# Substitutions in an antibody Fv against a PhnB-like domain-containing protein

The target was a PhnB-like domain-containing protein, whose residues appear without a prefix: MPVTLNPYLNFRGTAREALEFYHAIFGGTLNISTFADFQASESPADADLVMHGQIDGADGLTIMAADVPAHMEYHGISGVSVSISGDDDAVIRGYWNGLSDGATVLQPLEVAPWGDAFGMLLDRFGASWLVNISGTAA

The starting Fv, with its heavy (H:) and light (L:) chains each numbered sequentially, was: VH: QVQLVQSGAEVKKPGASVKVSCKASGYNFTNHGFTWVRQAPGQGLEWMGWIMPFNGYSNYAQRLQGRVTMTTDTSTSTAYMELRSLRSDDTAVYYCARPYPEVTDDEDQRRRPWGQGTLVTVSS VL: DIQMTQSPSSLSASVGDRVTITCRASQSIKDHLNWYQQKPGKAPKLLISAGTNLESGVPSRFSGSGSGTDFTLTISSLQPDDFATYYCQQSFLAPATFGQGTKLEIK

Here is the predicted structure of the unmutated complex.
């Protein structure tokens, strides 16, 4: 198996909703397992929380996520952004438009001085995204 | 094919240890946890614990706490269960299982296989 | 620990019969209940997950119902291959305890 690298996003009880949201945007297959599914629930509050979830999307796009159990500290997602880059304007704009629903747009997706389209947003689940579309038209 | 294949039968004396292996194939080993279950001769099923390969987190049945260790080796796609300080009432068939349902249309990946079982006999 | 009580402990039936096996949890487990079939010398085989979800390759004559504390496994028309021991298991809270089993025998 080749080595892979992908984001693993942690949430406080919203991982299922986040994964379903991302799956609607990126497509592919969605796999969610709860603490109950693993027979690993240590309290009733954890049973339906996501122990591991994964999207295997097109072109090797992989996103993993989980819920932090209710008794553990959670400090949110900070200091990290998930970056989407490429030259397929229509596809990447589709991703941006989907991610923008309910988001805080930090930088609108617009042509930058260097010729690429660039945007930044904080999605409605608290994950940070950077999008860059390179192209010959700039 | 999603498969779990366990190590062979073992005969041990009281006070010894046993380490049962469970080799997985046909899926991404790190994405799925393992449950260990045992069955004494003529008896029902007893849940022993589970382990998640991705992060190594595990939990054990209280009556086995302190005597059992579950581990994984991702390089060989193998889960292990070690039971120490063996007693005669530890004689059982030991099973590993992938309890994890997949939300997918791929029927092979929806399977939740059990290993074939490993008989451990503890006799003085 | 959540106690799982199966009823009956054993059952005799004929090919073609409709069979029901019940499982009661000592507290609510929502829908987190599995049903297994085990034949002598074999590993258990998962039939039903999450109370009602039929596993891949399991004949449609098997069905599960119930939620909360009371669950039922039904075999709509018993076949020769169905004579086995059946176990329920809750997965709501570790330890993921099993019922004591129901032995289904040919009449």
């Amino acid at each position: 198996m080749p080595v892979t690298l992908n984001p693993y996003l942690n949430f406080r009880g919203t991982a299922r909703e986040a994964l379903e949201f991302y799956h609607a945007i990126f497509g592919g297959t969605l796999n969610i397992s709860t603490f109950a599914d693993f027979q690993a629930s240590e309290s009733p509050a954890d049973a339906d929380l996501v122990m591991h979830g994964q999207i295997d999307g097109a072109d090797g796009l992989t996103i993993m996520a989980a819920d932090v159990p209710a008794h553990m500290e959670y400090h949110g997602i900070s200091g990290v952004s998930v970056s989407i880059s490429g030259d397929d304007d229509a596809v990447i704009r589709g991703y941006w438009n989907g991610l923008s629903d309910g988001a805080t747009v930090l930088q609108p997706l617009e042509v930058a001085p260097w010729g690429d389209a660039f945007g930044m947003l904080l999605d409605r689940f608290g994950a940070s995204w950077l999008v860059n579309i390179s192209g010959t038209a700039a | 094919q999603v498969q779990l294949v366990q190590s062979g039968a073992e005969v041990k004396k009281p006070g010894a240890s046993v380490k049962v292996s469970c080799k997985a194939s046909g899926y991404n080993f790190t994405n799925h946890g393992f449950t260990w279950v045992r069955q004494a001769p003529g008896q029902g099923l007893e849940w022993m614990g589970w382990i998640m390969p991705f992060n190594g987190y595990s939990n054990y049945a209280q009556r086995l706490q302190g005597r059992v260790t579950m581990t994984t080796d991702t390089s060989t796609s193998t889960a292990y269960m070690e039971l120490r300080s063996l007693r005669s009432d530890d004689t059982a068939v030991y099973y590993c299982a992938r309890p994890y349902p997949e939300v997918t249309d791929d029927e092979d990946q929806r399977r939740r296989p059990w290993g074939q079982g490993t008989l451990v006999t503890v006799s003085s | 620990d959540i106690q799982m009580t199966q009823s009956p402990s054993s059952l005799s039936a004929s090919v073609g019969d409709r069979v029901t096996i019940t499982c009661r949890a000592s507290q609510s487990i929502k829908d987190h209940l599995n049903w297994y079939q085990q034949k002598p010398g074999k590993a258990p085989k998962l039939l039903i997950s999450a109370g009602t979800n039929l596993e891949s390759g399991v004949p449609s004559r098997f069905s599960g119902s119930g939620s909360g504390t009371d669950f039922t496994l039904t075999i709509s028309s018993l076949q020769p291959d169905d004579f086995a021991t059946y176990y329920c298991q809750q997965s709501f809270l570790a330890p993921a305890t099993f019922g004591q089993g129901t032995k289904l025998e040919i009449k």

All structures and binding effects were predicted computationally, and none was measured experimentally.

## H:G33T/H:N59Q/L:L93F

The substitutions H:G33T/H:N59Q/L:L93F made predicted binding much weaker than that of the starting design, which remained the incumbent. Originally, H:Gly33 lay at the edge of Phe38, H:Asn59 hydrogen-bonded to Glu42, and L:Leu93 rested against Glu42 and Ser43. Each replacement was larger, so crowding was plausible, but the variant could not be placed reliably on the target and the cause stayed unresolved.

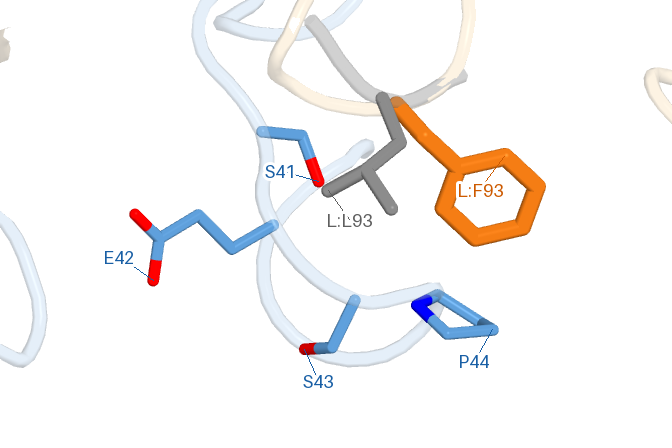
L:L93F beside Ser41, Glu42, Ser43 and Pro44, with the old side chain in gray, the new in orange and target residues in blue. Each close-up shows one of several predicted models, with close polar atoms joined by dashes; the discussion ignores those that don't recur across predictions.

## H:P101V/H:E102K

Predicted binding was essentially unchanged by H:P101V/H:E102K, and the pair was not kept. H:Pro101 had grazed Asn31, Ile32, Ser33 and Asp37, whereas valine grazed only Ser33. Neither glutamate nor lysine at H:102 engaged the target steadily, which may explain why the charge reversal mattered little here.

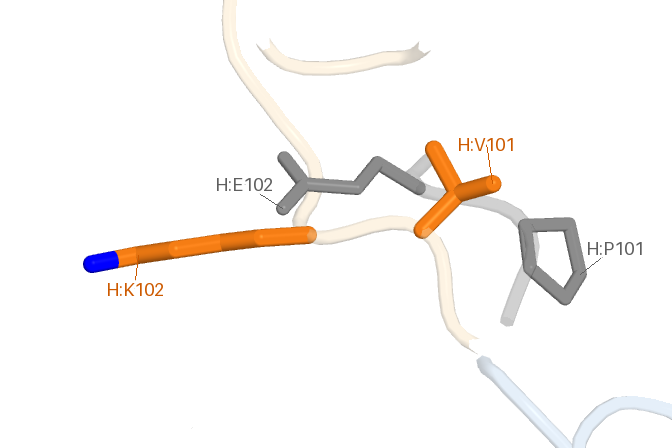
H:E102K and H:P101V, with the old binder superimposed on the new pose and no target residue near enough to draw.

## H:M52L/H:V103Q/L:A96P

With H:M52L/H:V103Q/L:A96P, predicted binding became far weaker, and the incumbent stood. H:Met52 had lain against Phe38 and Met51, L:Ala96 against Gln39, and H:Val103 loosely beside the strand from Leu30 to Ile32. No dependable model of the new complex emerged, so the effects of a branched leucine, a polar glutamine and a rigid proline could not be separated.

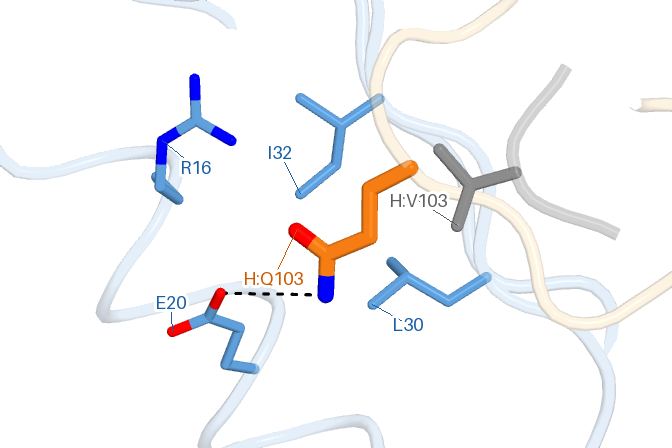
H:V103Q with Arg16, Glu20, Leu30 and Ile32.

## H:D105T/L:F92H

The design carrying H:D105T/L:F92H showed stronger predicted binding and became the incumbent. H:Asp105 had lacked a stable partner, but threonine hydrogen-bonded to the Leu30 backbone through both its main chain and its side chain. Threonine favors extended conformations and probably suited this target strand. L:His92 retained the phenylalanine's backbone bond to Ser41 and its contact with Pro44, though not with Ala47. Elsewhere, H:Thr35 met Gln39, H:Phe54 met Met64 and H:Glu102 met Thr34. Neither substitution was tested alone.

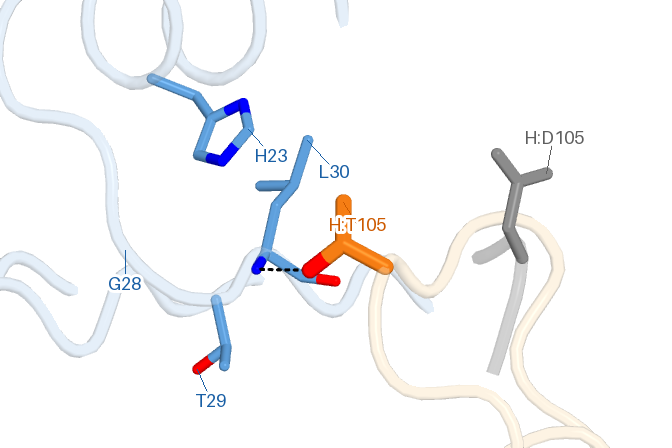
H:D105T near His23, Gly28, Thr29 and Leu30, with the old binder overlaid on the new pose.

## H:P101S/L:H32N/L:A94S

Introducing H:P101S/L:H32N/L:A94S weakened predicted binding, and the design was discarded. L:His32 had contacted Ala36 and Ala47 and hydrogen-bonded to Asp48, all of which the smaller asparagine scarcely reached. That loss may have outweighed the new hydrogen bonds from H:Ser101 to Asn31 and Ser33. L:Ser94 preserved the backbone bond to Ser41.

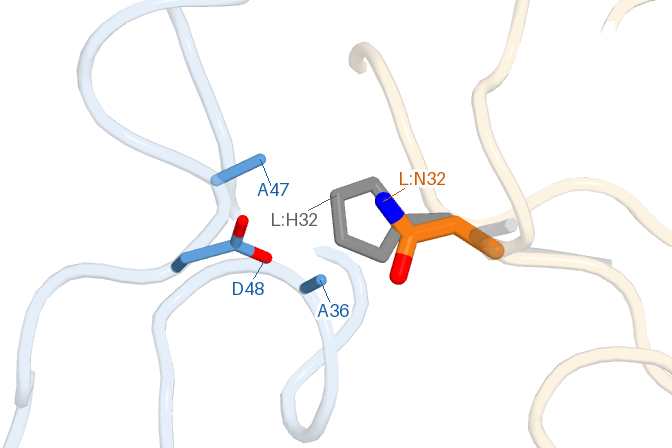
L:H32N beside Ala36, Ala47 and Asp48.

## H:N31H/H:V103T

H:N31H/H:V103T left predicted binding about level with the incumbent and was not adopted. H:His31 kept the asparagine's hydrogen bond to Gln54 and added packing there. At H:103, threonine gave up valine's contact with Leu30 but maintained the packing and backbone pairing with Ile32, consistent with the similar shapes of these side chains.

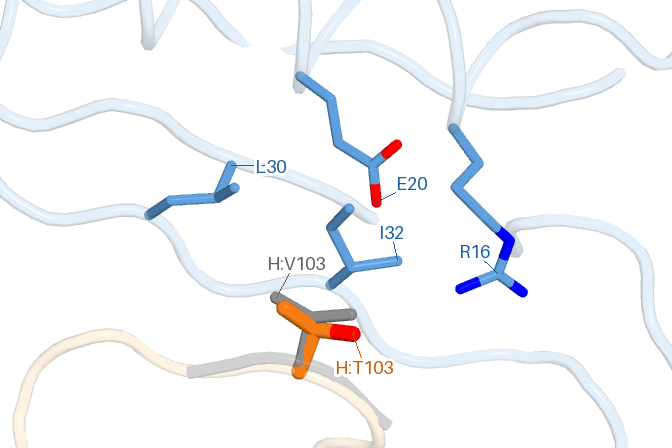
H:V103T among Arg16, Glu20, Leu30 and Ile32.

## H:H32F/H:E102K

Predicted binding grew stronger with H:H32F/H:E102K, and both substitutions were carried forward. H:Phe32 settled against the target's Asn31, which histidine had only brushed, while H:Asn31 moved its hydrogen bond from Gln54 to Asp56.

In the incumbent, H:Glu102 had formed a salt bridge with Arg16 but also sat near the negatively charged Asp37. Lysine gave up the bridge and removed the repulsion, while preserving the Thr34 contact and the main-chain bonds to Ile32 and Asp37. This trade may have helped now that the loop engaged the target, unlike in the earlier H:E102K design, although H:Phe32 could equally have been responsible.

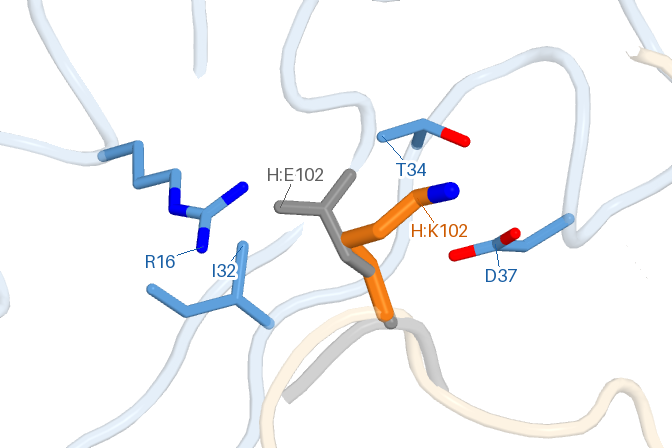
H:E102K with Arg16, Ile32, Thr34 and Asp37.

## H:T104S/L:H92L

Much weaker predicted binding followed H:T104S/L:H92L, so the incumbent was retained. H:Ser104 hydrogen-bonded to Asn31 as threonine had. L:Leu92 kept the backbone bond to Ser41 but leaned on Ala47 instead of Pro44, while L:His32 lost Ala47 and H:Val103 lost Arg16. The rearrangement suggested that leucine disturbed the fit of the light chain, though it hardly explained so large a decline.

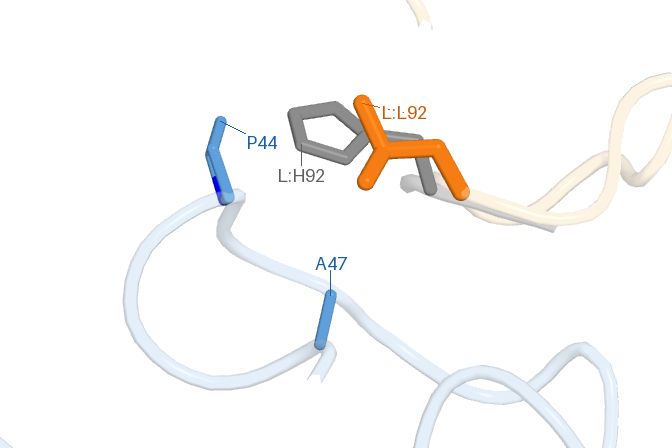
L:H92L near Pro44 and Ala47.

## L:H92L/L:A94S

The pair L:H92L/L:A94S gave weaker predicted binding and was set aside. This time leucine preserved the histidine's contacts with Ser41 and Pro44, and L:Ser94 added a hydrogen bond to the Gln39 backbone. However, the salt bridge from L:Lys30 to Asp48 disappeared, as did the bond from L:Ser91 to the Ala36 backbone. Both designs containing L:Leu92 had lost neighboring contacts, which implicated leucine without isolating it.

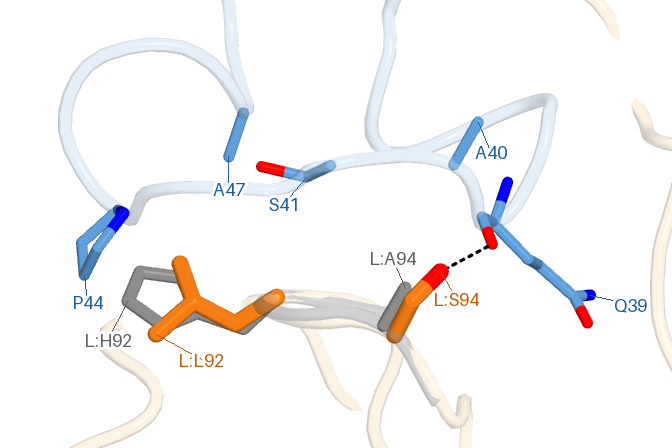
L:H92L and L:A94S with Gln39, Ala40, Ser41, Pro44 and Ala47.

## H:Y100L/L:A94V

No appreciable change in predicted binding accompanied H:Y100L/L:A94V, and neither substitution was kept. Leucine at H:100 was as marginal to Asp37 as tyrosine had been. L:Val94 retained the backbone bond to Ser41 and added packing along Ala40, Ser41 and Glu42, but this extra contact brought the design no evident net benefit.

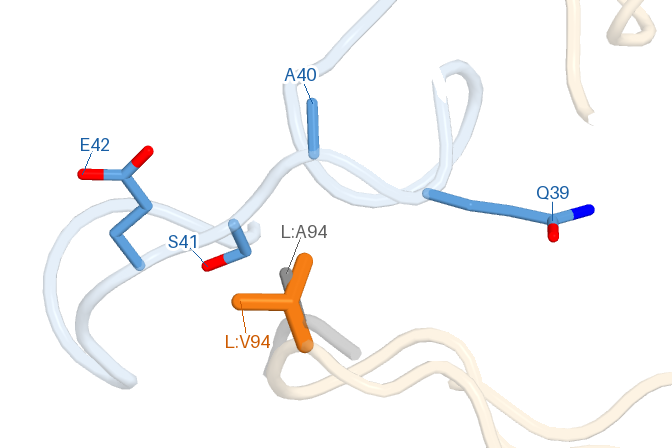
L:A94V alongside Gln39, Ala40, Ser41 and Glu42.

## H:P99F/H:Y100H

H:P99F/H:Y100H was predicted to bind more weakly than the incumbent and was dropped. H:Phe99 extended the proline's contacts with Asp37 and Phe38 to include Gln39, while H:His100 remained peripheral to Asp37. Farther along the loop, H:Val103 lost Arg16. Proline's restraint on the loop backbone may have been worth more than the added aromatic surface.

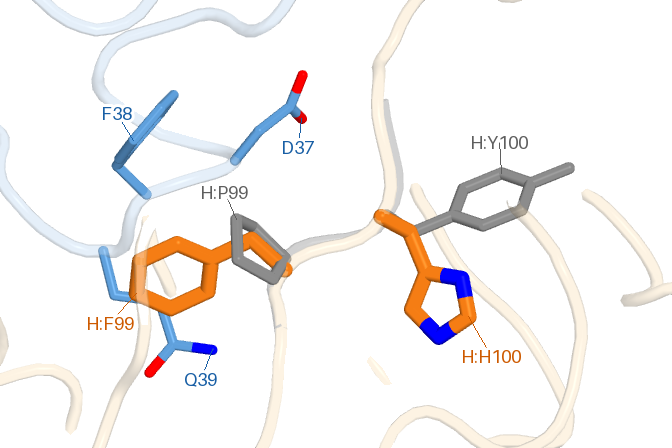
H:P99F and H:Y100H beside Asp37, Phe38 and Gln39.

## H:N31H/H:T104S

After H:N31H/H:T104S, predicted binding was much as before, and the incumbent stayed. H:His31 still lay against Gln54 and hydrogen-bonded to it in place of Asp56. H:Ser104 conserved the bond to Asn31, although H:Val103 again lost Arg16. The apparent tolerance of serine pointed further toward L:Leu92 as the liability in H:T104S/L:H92L.

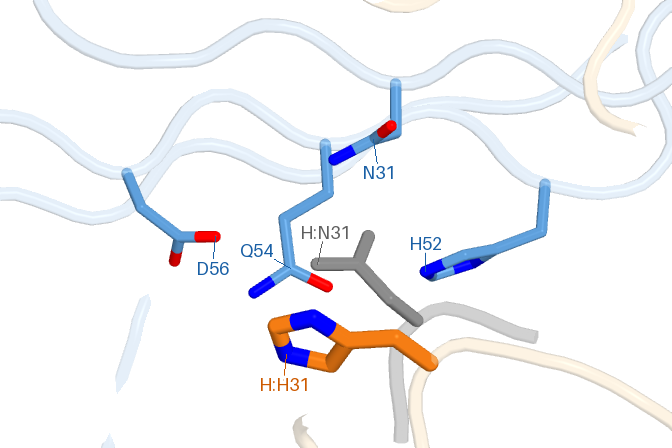
H:N31H with the target's Asn31, His52, Gln54 and Asp56.

## H:P101H/H:V103F

Combining H:P101H and H:V103F weakened predicted binding, and the design was rejected. H:His101 gained a hydrogen bond to Ser33. H:Phe103 still touched Leu30 and Ile32, but lacked valine's backbone pairing with Ile32 and its Arg16 contact. H:Asn31 also lost Gln54 and Asp56, and H:Phe32 lost Asn31. The bulkier residues may have shifted the loop out of alignment with the target strand.

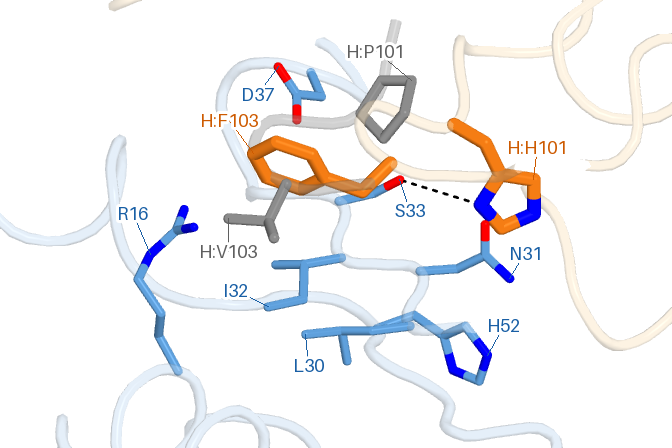
H:V103F and H:P101H with nearby residues including Arg16, Leu30, Ile32 and Ser33.

## H:F54I/H:Q109D/L:H32Y

Predicted binding was far weaker for H:F54I/H:Q109D/L:H32Y, leaving the incumbent in place. H:Ile54 held His52 and Met64 but no longer reached Tyr8. H:Asp109 hydrogen-bonded to Asn31, which glutamine had only skimmed. L:Tyr32 reproduced the histidine's contacts, yet the adjacent salt bridge from L:Lys30 to Asp48 was lost, as was the contact of H:Val103 with Arg16. The larger tyrosine may have displaced the lysine, but no single cause was established.

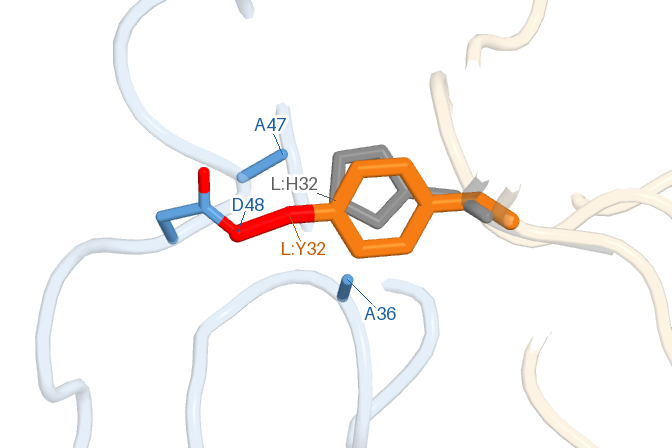
L:H32Y near Ala36, Ala47 and Asp48.

## H:Y100K/L:A94S/L:A96G

H:Y100K/L:A94S/L:A96G strengthened predicted binding and supplied a new incumbent. L:Ser94 kept the Ser41 bond, hydrogen-bonded to the Gln39 backbone and contacted Ala40. L:Gly96 largely relinquished alanine's contact with Gln39, while H:Thr35 and H:Trp50 closed against Phe38, so removing the methyl group may have let this target segment settle between the chains. H:Lys100 only grazed Asp37, although its positive charge could have complemented the acid. Since L:A94S had also appeared in weaker designs, the gain could be assigned only to the combination.

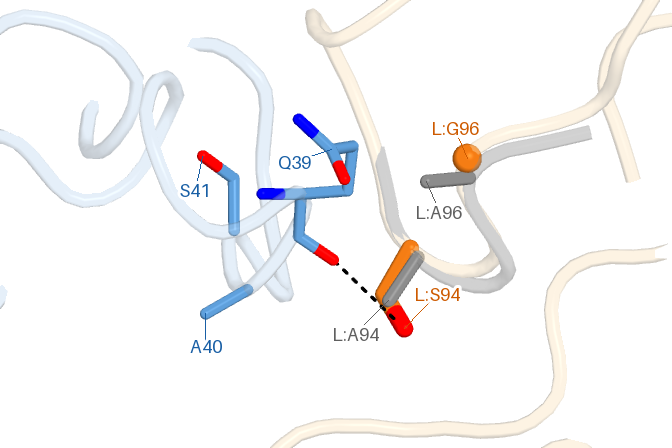
L:A94S and L:A96G beside Gln39, Ala40 and Ser41.

## H:F54I/H:K100R

Stronger predicted binding resulted from H:F54I/H:K100R, which replaced the incumbent. Isoleucine again gave up Tyr8 while keeping His52 and Met64, and H:Arg100 stayed at the fringe of Asp37. New hydrogen bonds linked H:Asn28 to Asp56 and H:Thr30 to His52 and Gln54, whereas H:Asn31 lost its bond to Gln54 and H:Trp50 its Phe38 contact. The smaller residue at H:54 may have let the neighboring loop approach. Its presence here suggested that the earlier decline with H:F54I arose from its partners or context.

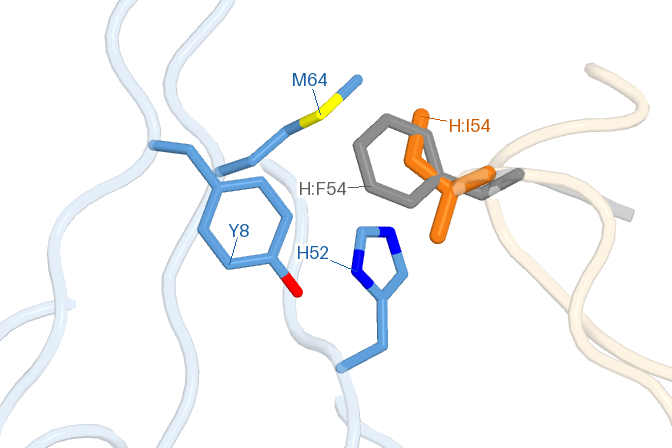
H:F54I with Tyr8, His52 and Met64.

## H:Q109D/L:N53S

With H:Q109D/L:N53S, predicted binding weakened, and the incumbent was kept. Both residues at H:109 made only glancing contact with Asn31, and neither at L:53 held the target, so local contacts did not explain the result. The hydrogen bonds from H:Asn28 and H:Thr30 vanished as the earlier H:Asn31 and H:Trp50 contacts returned, suggesting an indirect shift.

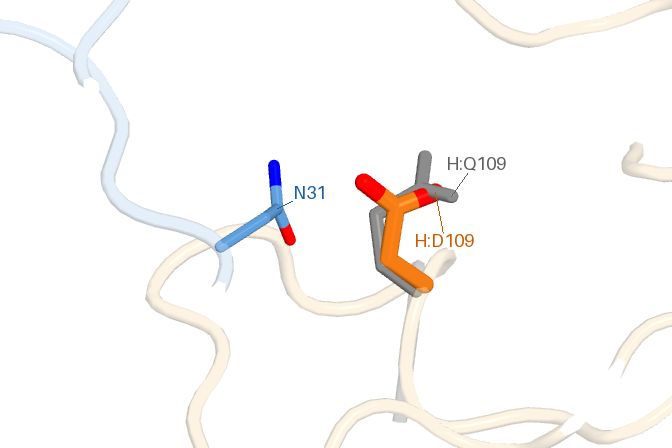
H:Q109D beside the target's Asn31.

## The resulting design and the target's preferences

The best design overall carried H:H32F/H:F54I/H:Y100R/H:E102K/H:D105T and L:F92H/L:A94S/L:A96G. Its predicted binding was far stronger than at the start, and its interface was modelled with confidence.

Its sequence was: VH: QVQLVQSGAEVKKPGASVKVSCKASGYNFTNFGFTWVRQAPGQGLEWMGWIMPINGYSNYAQRLQGRVTMTTDTSTSTAYMELRSLRSDDTAVYYCARPRPKVTTDEDQRRRPWGQGTLVTVSS VL: DIQMTQSPSSLSASVGDRVTITCRASQSIKDHLNWYQQKPGKAPKLLISAGTNLESGVPSRFSGSGSGTDFTLTISSLQPDDFATYYCQQSHLSPGTFGQGTKLEIK

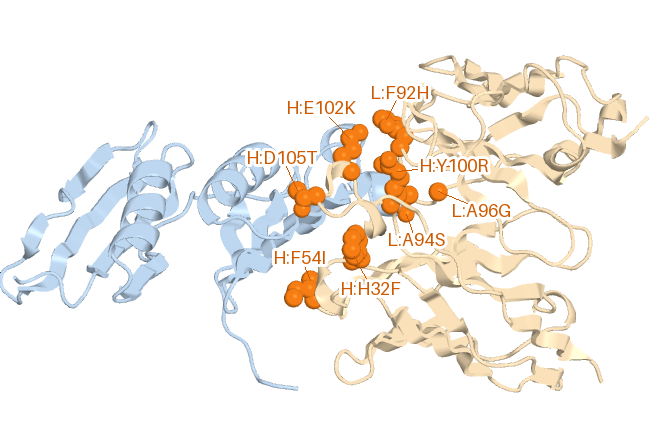
The whole final complex, with the target in pale blue, the binder in pale orange and side chains differing from the start as orange spheres.

The predictions favored a third heavy-chain loop whose backbone paired with the target strand at Leu30 and Ile32. This went with lysine at H:102, compact valine or threonine at H:103, a hydroxyl side chain at H:104 and threonine at H:105. Designs with a basic residue at H:100, near Asp37, also did well. H:Trp50, H:Met52 and H:Ile54 provided nonpolar cover across Phe38, Ala40, Met51 and Met64. H:Phe32 met Asn31, and polar residues at H:28, H:30 and H:31 engaged His52, Gln54 and Asp56.

In the light chain, the predictions favored small residues at L:94 and L:96 around Gln39, which H:Trp47 and L:Gln89 held by hydrogen bonds. L:His92 and L:Ser94 bonded to Ser41 through their backbones, while L:Lys30 and L:His32 secured Asp48.

Because substitutions were always made together, the changes to avoid remained inferences. The predictions argued against leucine at L:92, aspartate at H:109, large residues at H:103, and replacing H:Pro99 or L:His32. Added contacts did not rescue designs that lost the Ile32 backbone pairing or the Asp48 salt bridge.